Client: Which surface of the target does this antibody Fv cover?

Consultant: The target is an HMA domain-containing protein. The heavy chain (HC) mainly covers two helices and a cysteine-bearing loop, while the light chain (LC) reaches over the neighbouring strands and loops. All structures and binding outcomes here are computed, not measured.

Client: Here is the target: MSAQTDTPASVTTVYKVTGMSCGHCEGSVSGEISQIPGVTSVRAVASSGEVTVVSEAPLDDEAVRAAVDEAGFELAGKA

And the starting design: VH: EVQLVQSGAEVKKPGASVKVSCKASGFTSTFPNIHWVRQRPGQGLEWIGWIFFHDGGTMFDPKFQGKARITVDASISTAYLELSRLRSDDTAVYYCSRNLLAYWGQGTLVTVSS VL: AVVMTQTPLSLPVTLGQPASISCKSSQSLALDDDIQALNWFQQRPGQSPKRLIYLASRRDSGVPDRFSGSGSGTDFTLKISRVEAEDLGVYYCWQYLHLPFTFGQGTKLEIK

Here is the predicted structure of the unmutated complex.
């Protein structure tokens, strides 16, 4: 009989973001997404347009779109 | 509402410099990236370069390297385009833009004439 | 740099008729199979440019549904199903996959 413990869930989601072309772009995108409550890490890779987000729970897709928009880029979808 | 408001028209002599401003408002982030675009009289659009607000980094089309300088003042949400050693063929409307050119300033006419 | 070639450079039209503008890039604009880093802009006389289409085919907010974008890779098209007087002006394609970002030369839409 195992005891249930509250451990933080870790969800990884990969998004596609267009318009990133260099490391400065990666910083803008990761900076804005990192401000979403529950996000624990963000890795943006400009060459592929992939943005890997680790969070405590699944994110609202609109919150991610708004963060990408605020960074000055376009959310094209999920990978 | 999102707005990009640019400084007024400028008339300059060859060899002078000019600094055009672009104030951004209606955005929730203080870390925008700003593009600059040129349009010479009767001609098409040319991308000049952009600036990343969070680290001040800039990238330029090579044909503007050394001619253009882009800076920001985050405290007033304002980006600047400075053009040096002006020539008559620098006469153009200069636009600022944001979000992969989704939002545009009204443009600033810079006239270089002797 | 990526060369963006628009055809035609001048497009005389009759109001109410369709119009089609081609944009060809010297390199692929595909981020992946479904995602194209190409936007279309309209510039009416005396105005700032306005974005019409993003991601090659997505209509911007407030853009009439008579405008449509299509294409992938290196070949892209902007269509206007029925030209109206307010559509007159210059149309540009713009790529933002490869630095430096580059515009096409523009296509002037004008009344016959």
């Amino acid at each position: 009989m195992s005891a249930q413990t509250d451990t933080p869930a870790s969800v990884t989601t990969v998004y596609k973001v267009t318009g990133m072309s260099c490391g400065h772009c990666e910083g803008s995108v990761s900076g804005e997404i990192s401000q979403i409550p529950g996000v624990t890490s963000v890795r943006a890779v400009a060459s592929s347009g992939e943005v890997t987000v680790v969070s405590e729970a699944p994110l609202d897709d609109e919150a991610v779109r708004a963060a990408v928009d605020e960074a000055g880029f376009e959310l094209a979808g999920k990978a | 509402e999102v707005q990009l408001v640019q400084s007024g028209a400028e008339v300059k002599k060859p060899g002078a410099s000019v600094k055009v401003s672009c104030k951004a408002s209606g955005f929730t982030s203080t870390f925008p990236n700003i593009h600059w675009v040129r349009q010479r009289p009767g001609q098409g659009l040319e991308w000049i370069g952009w600036i990343f607000f969070h680290d001040g980094g800039t990238m330029f089309d090579p044909k503007f390297q050394g001619k253009a300088r882009i800076t920001v003042d985050a405290s007033i949400s304002t980006a600047y385009l400075e053009l040096s050693r002006l020539r008559s063929d620098d006469t153009a409307v200069y636009y600022c833009s944001r979000n992969l050119l989704a939002y545009w300033g009204q443009g600033t006419l810079v006239t270089v004439s002797s | 740099a990526v060369v963006m070639t628009q055809t035609p450079l001048s497009l005389p039209v009759t109001l109410g008729q369709p119009a089609s503008i081609s944009c060809k890039s010297s390199q692929s604009l595909a981020l992946d199979d479904d995602i194209q880093a190409l936007n279309w802009f309209q510039q009416r006389p005396g105005q700032s440019p306005k974005r019409l289409i993003y991601l090659a085919s997505r209509r911007d907010s407030g853009v009439p549904d008579r405008f449509s974008g299509s294409g992938s890779g290196t070949d892209f098209t902007l269509k206007i199903s029925r030209v109206e007087a307010e559509d007159l002006g210059v149309y540009y394609c713009w790529q933002y996959l490869h630095l430096p970002f580059t515009f096409g030369q523009g296509t002037k839409l004008e009344i016959k």

Consultant: Numbering runs sequentially along each chain, not by an antibody scheme. Binder residues carry HC or LC; unprefixed residues are the target's. Each round is compared with the reference, the best design so far.

Client: Does HC His54Trp + LC Tyr96Phe improve binding, or is it a liability? The histidine touches His24 and Gly27 and hydrogen-bonds to Ser28; the tyrosine rests against Thr18 and Gly19.

Consultant: Neither; it's predicted to be neutral, so the reference stays. The tryptophan keeps the Ser28 bond and bonds to His24's backbone, while phenylalanine covers the same residues as tyrosine. Both rings seem to be adequate substitutes.

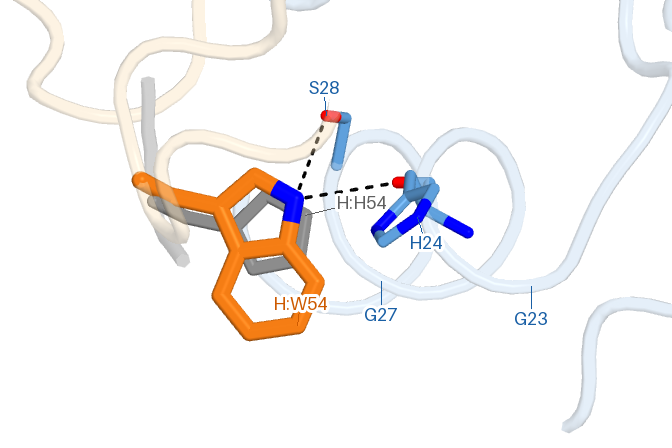
HC His54Trp, with the old side chain gray, the new one orange, and target His24, Gly27 and Ser28 blue. Here and below, any dashes link polar atoms that lie close in one sampled model; the text counts only contacts that most of the models share.

Client: Weaker or stronger: the binder with LC Leu55Tyr + LC Phe101Gln? The leucine meets Thr18, Glu74 and Ala76; the phenylalanine meets Ser21.

Consultant: Weaker, in the prediction, with no dependable pose. Crowding by tyrosine or loss of the phenylalanine ring could be responsible, but this round cannot separate them.

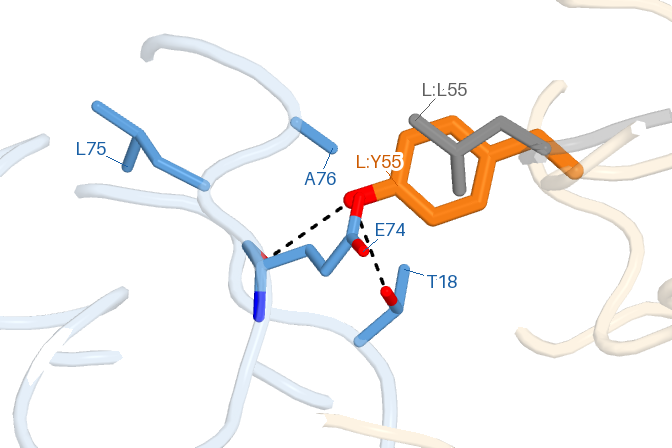
LC Leu55Tyr beside target Thr18, Glu74 and Ala76.

Client: How would HC Phe52Ser + LC Leu31Ser change the interaction? The CDR-H2 phenylalanine covers Cys22, His24 and Cys25; the CDR-L1 leucine touches Thr18, Ser48 and Gly49.

Consultant: It would greatly weaken predicted binding, and the complex cannot be placed reliably. Both mutations trade a hydrophobic side chain for a small polar one, probably sacrificing packing.

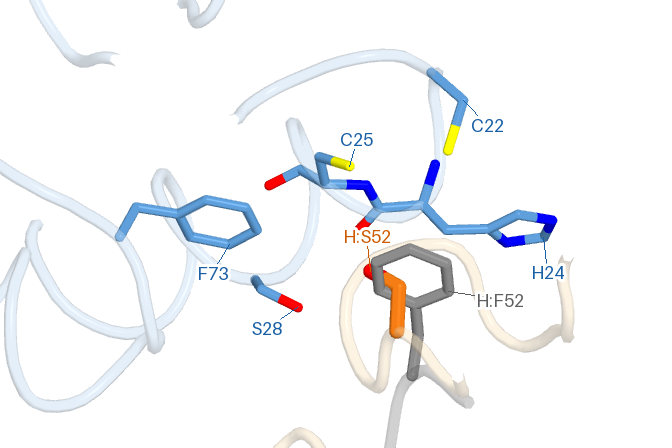
HC Phe52Ser, overlaid on the reference pose, near target Cys22, His24 and Cys25.

Client: Is LC Tyr96Arg an improvement or a liability, replacing the CDR-L3 ring against Thr18 and Gly19?

Consultant: Neither; computed binding is similar, and it isn't kept. Arginine hydrogen-bonds to Thr18 but leaves Gly19. HC Leu100 gains contact with Glu74, while HC Thr28 loses its backbone bond to Glu70 and LC Leu31 leaves Gly49. These shifts may cancel.

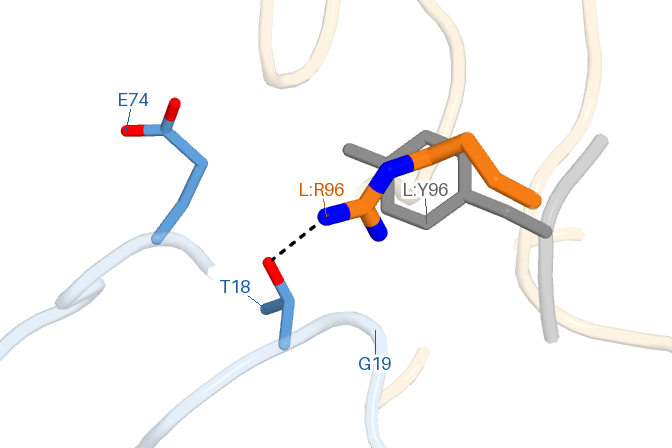
LC Tyr96Arg with target Thr18, Gly19 and Glu74.

Client: Weaker or stronger with HC Phe52Ser alone, removing the ring over Cys22, His24 and Cys25?

Consultant: Far weaker, as modelled, again without a trustworthy pose. This mutation suffices for a large loss, suggesting that the ring anchors the binder on the cysteine patch.

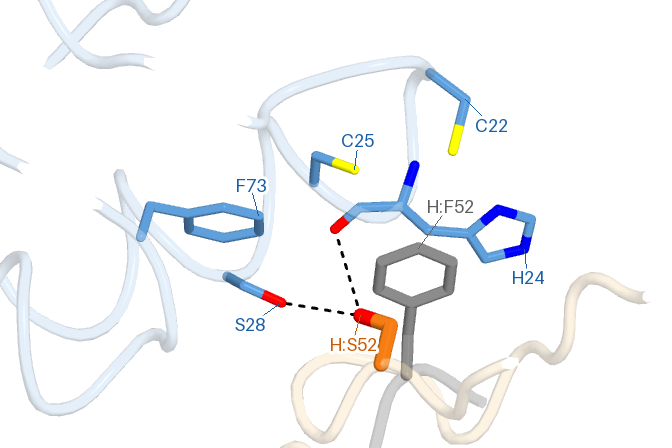
HC Phe52Ser facing target Cys22, His24, Cys25 and Phe73.

Client: How would HC Thr28Lys + LC Tyr96Glu affect binding? The threonine bonds to Glu70 through both backbone and side chain; the tyrosine touches Thr18 and Gly19.

Consultant: It's predicted to change little, so the reference holds. Lysine keeps only the backbone bond. Glutamate hydrogen-bonds to Thr18 and Gly19's backbone, so polar contacts may compensate for the missing ring.

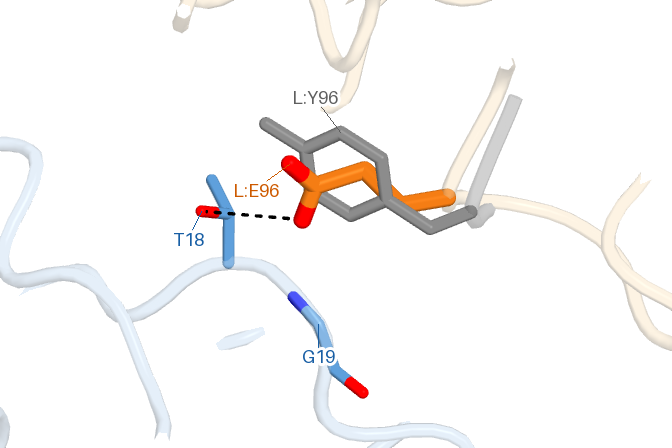
LC Tyr96Glu next to target Thr18 and Gly19.

Client: Does HC Phe52Lys + HC Leu100Ile help, or is it a liability? The phenylalanine covers the cysteine patch; the CDR-H3 leucine lies against Gly19 and Phe73.

Consultant: It's a large predicted liability, with the pose unresolved. A charge probably suits that patch poorly, though isoleucine's different branching could contribute.

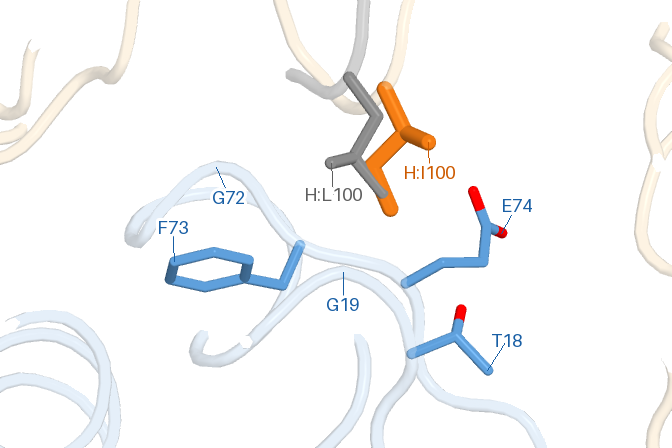
HC Leu100Ile near target Gly19, Gly72 and Phe73.

Client: Weaker or stronger: HC Phe52Asn, with an amide replacing the ring on Cys22, His24 and Cys25?

Consultant: Far weaker by prediction, and no convincing pose emerges. Like serine, asparagine presumably cannot supply the broad nonpolar face this site favors.

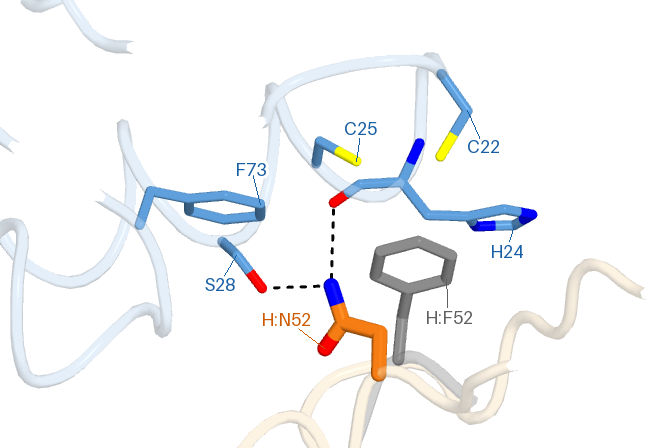
HC Phe52Asn beside target Cys22, His24 and Cys25.

Client: How would LC Tyr54Leu change the interaction? This framework tyrosine leans on Glu74.

Consultant: It likely wouldn't, according to the prediction, and it isn't adopted. Leucine still touches Glu74, and LC Arg58 gains a salt bridge to that glutamate. The aromatic ring appears dispensable.

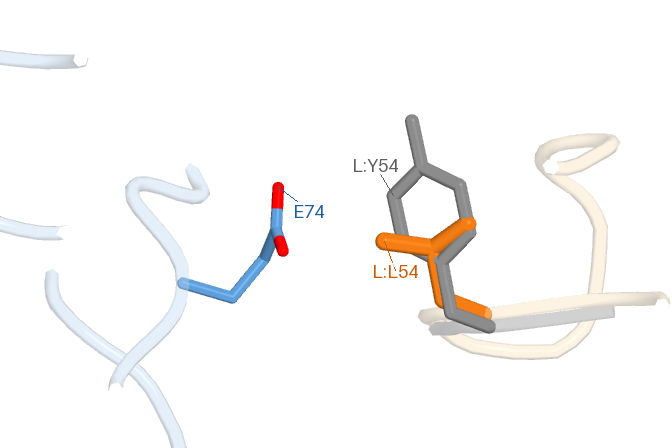
LC Tyr54Leu with target Glu74.

Client: Does LC Gln36Asn + LC Ala37Glu improve binding, or is it a liability? Neither CDR-L1 residue consistently touches the target.

Consultant: It improves predicted binding and becomes the reference. Glutamate reaches Thr18 and hydrogen-bonds to Gly19's backbone, while asparagine makes no lasting contact. LC Leu31 leaves Thr18 and Gly49, and LC Leu55 leaves Glu74. The new bond plausibly outweighs those losses, although neither mutation is tested alone.

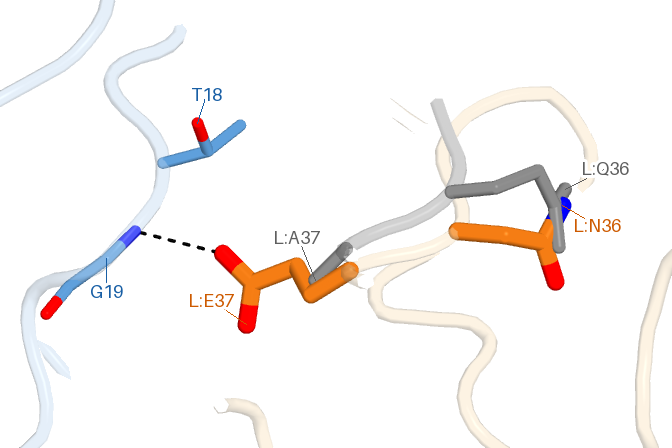
LC Gln36Asn + LC Ala37Glu near target Thr18 and Gly19.

Client: Weaker or stronger with HC Asp55Ser? This CDR-H2 aspartate sits against His24 and hydrogen-bonds to it.

Consultant: Far weaker, as computed. Serine keeps a hydrogen bond but loses the packing, and HC Phe31 loses contact with Ser28, Gly31 and Glu32. Aspartate's size and charge may suit the histidine and help position the neighbouring loop.

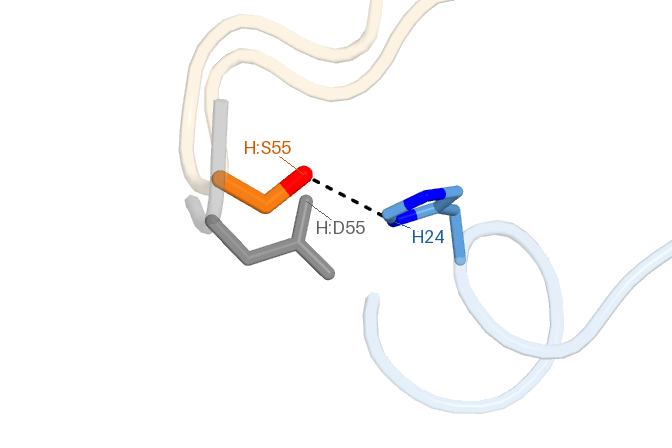
HC Asp55Ser beside target His24.

Client: How would LC Ile35Asn + LC Tyr96Phe alter binding? The isoleucine touches Lys16 and Ala76; the tyrosine now touches only Gly19.

Consultant: It would strengthen modelled binding, and both mutations carry forward. Asparagine shifts to Thr18, LC Leu31 regains Thr18, and phenylalanine stays on Gly19. A closer fit around Thr18 may explain the gain. The same phenylalanine appears in an earlier neutral pair, but that doesn't isolate either mutation.

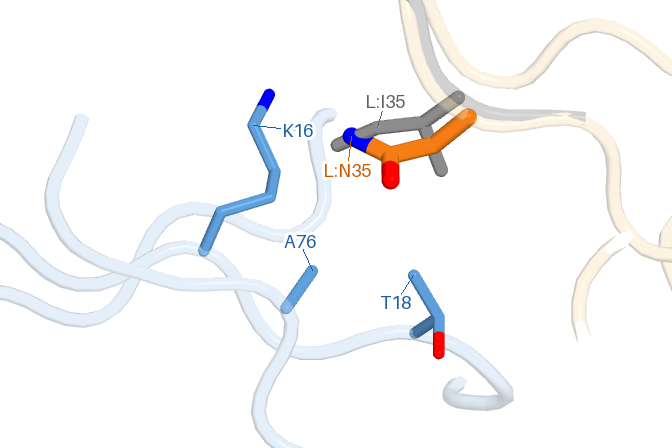
LC Ile35Asn with target Lys16, Thr18 and Ala76.

Client: Is HC Asn33Asp + HC Asn99Thr an improvement or a liability? HC Asn33 bonds to Ala71's backbone; HC Asn99 bonds to Asp69's backbone and side chain and touches Gly72.

Consultant: A large liability, by prediction, leaving the pose uncertain. Aspartate lacks asparagine's hydrogen-bond donor and brings negative charge toward an acidic stretch, while threonine may not reach Asp69. Either could matter.

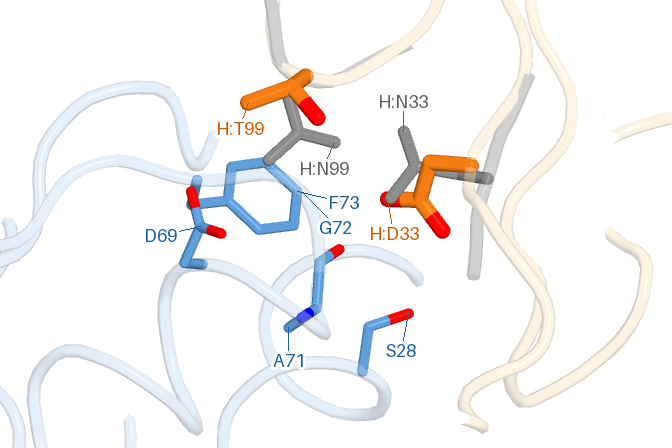
HC Asn33Asp + HC Asn99Thr, overlaid on the reference pose, near target Asp69, Ala71 and Gly72.

Client: Weaker or stronger: the binder with LC Leu31Tyr? The leucine currently rests on Thr18 and Ser48.

Consultant: Far weaker in the prediction. Yet tyrosine hydrogen-bonds to the backbones of Val17, Ser48 and Gly49 and still touches Thr18. The contacts don't explain this loss.

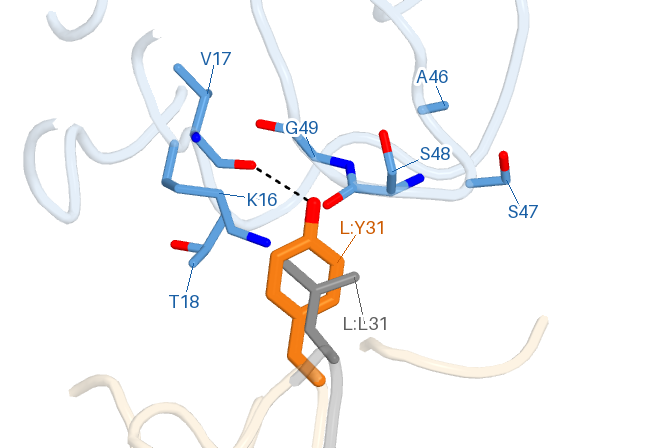
LC Leu31Tyr among target Val17, Thr18, Ser48 and Gly49.

Client: How would HC Met59Asn + HC Arg98Asn change the interaction? The methionine only grazes His24; the arginine bonds to Glu70's backbone.

Consultant: It's expected to weaken it greatly, and there is no reliable pose to inspect. Removing a long, positive side chain near Asp69 and Glu70 is a plausible cause, but the methionine's share is unknown.

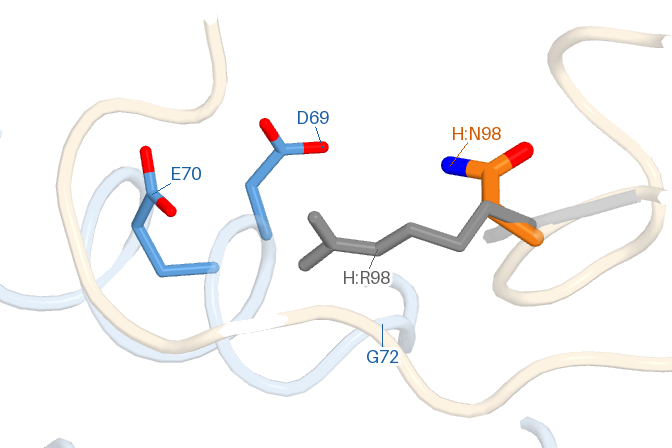
HC Arg98Asn, overlaid on the reference pose, beside target Asp69, Glu70 and Gly72.

Client: Does HC Trp50Tyr help, or is it a liability? This CDR-H2 tryptophan lies against Cys25 and Phe73.

Consultant: It's a predicted liability. Tyrosine hydrogen-bonds to Ser21 instead, and HC Leu100 also loses Phe73. The smaller ring probably covers this hydrophobic spot less well.

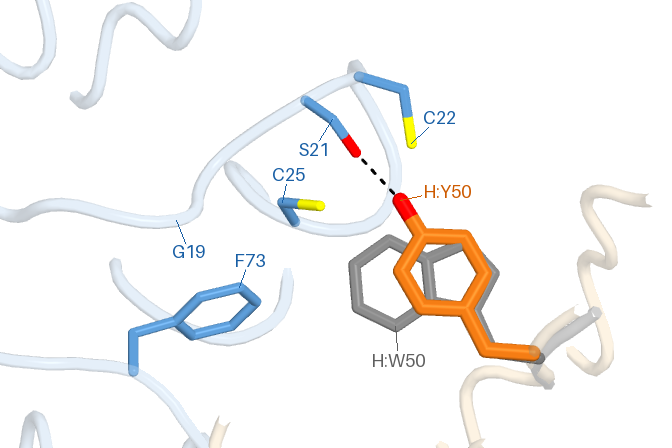
HC Trp50Tyr with target Ser21, Cys25 and Phe73.

Client: Weaker or stronger with HC Phe53Gly? This CDR-H2 ring has no persistent contact with the target.

Consultant: Stronger, as modelled, making it the reference. Glycine doesn't engage the target either. HC Asn33 gains a hydrogen bond to Ser28, while HC Ser29 loses some contact with Glu70 and HC Thr30 loses its backbone bond to Glu32. The benefit is presumably indirect, perhaps from letting the loop settle differently.

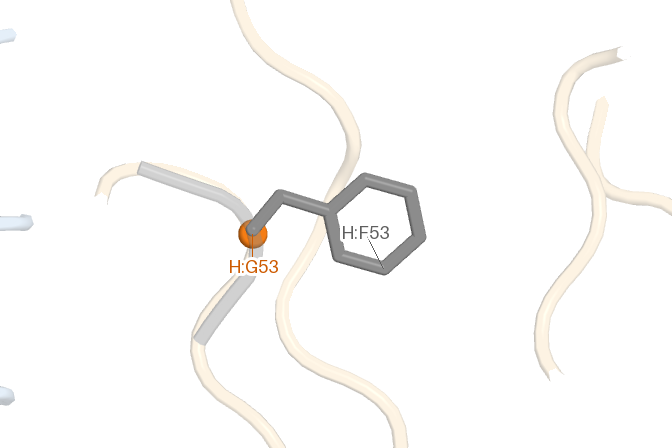
HC Phe53Gly, with no target residue close enough to draw.

Client: How would HC Thr30Trp + HC His54Tyr affect the interaction? The threonine just brushes Glu32; the histidine touches His24 and Gly27 and bonds to Ser28.

Consultant: Predicted binding likely wouldn't change, so the reference stands. Tryptophan lies against Gly31 and Glu32. Tyrosine touches Gly27 and Ser28 but gives up His24 and the hydrogen bond, and HC Asn33 also loses its Ser28 bond. Added packing may offset the lost bonds.

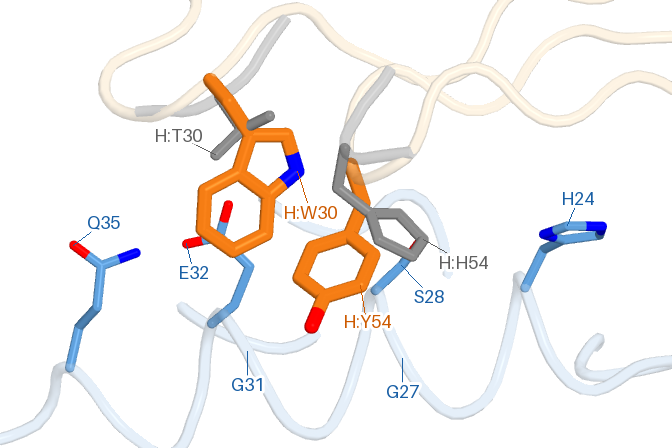
HC Thr30Trp + HC His54Tyr near target His24, Gly27, Ser28, Gly31 and Glu32.

Client: Which design comes out best overall?

Consultant: The one carrying HC Phe53Gly + LC Ile35Asn + LC Gln36Asn + LC Ala37Glu + LC Tyr96Phe. It is predicted to bind far better than the start, and its interface is modelled with confidence.

Its sequence is: VH: EVQLVQSGAEVKKPGASVKVSCKASGFTSTFPNIHWVRQRPGQGLEWIGWIFGHDGGTMFDPKFQGKARITVDASISTAYLELSRLRSDDTAVYYCSRNLLAYWGQGTLVTVSS VL: AVVMTQTPLSLPVTLGQPASISCKSSQSLALDDDNNELNWFQQRPGQSPKRLIYLASRRDSGVPDRFSGSGSGTDFTLKISRVEAEDLGVYYCWQFLHLPFTFGQGTKLEIK

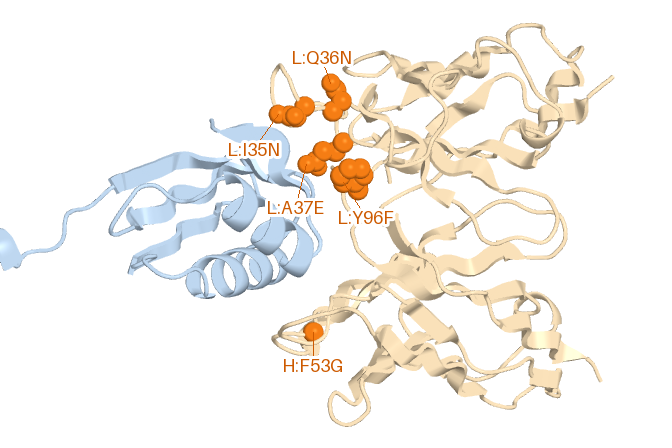
The final complex, with the target pale blue, the binder pale orange and side chains that differ from the start as orange spheres.

Client: What does this target want from a binder?

Consultant: The predictions favor large aromatic side chains over the cysteine patch: HC Phe52 on Cys22, His24 and Cys25, and HC Trp50 on Cys25 and Phe73. Beside them, they favor HC Asp55 against His24 and glycine at HC position 53. Hydrogen-bond donors at HC Asn33, HC Arg98 and HC Asn99 look worth keeping near Asp69 to Ala71, although that evidence comes from paired mutations.

Around Thr18 and Gly19, the favored arrangement combines LC Leu31 with polar LC Asn35 and LC Glu37, the latter bonding to the target backbone; those gains also come from pairs. LC position 96 accepts varied chemistry, LC position 54 accepts leucine, and HC position 54 appears to tolerate other rings.

The predictions argue against small polar residues, and probably charged ones, at HC position 52. They also disfavor tyrosine at HC position 50, serine at HC position 55, and tyrosine at LC position 31, despite the hydrogen bonds each of these makes.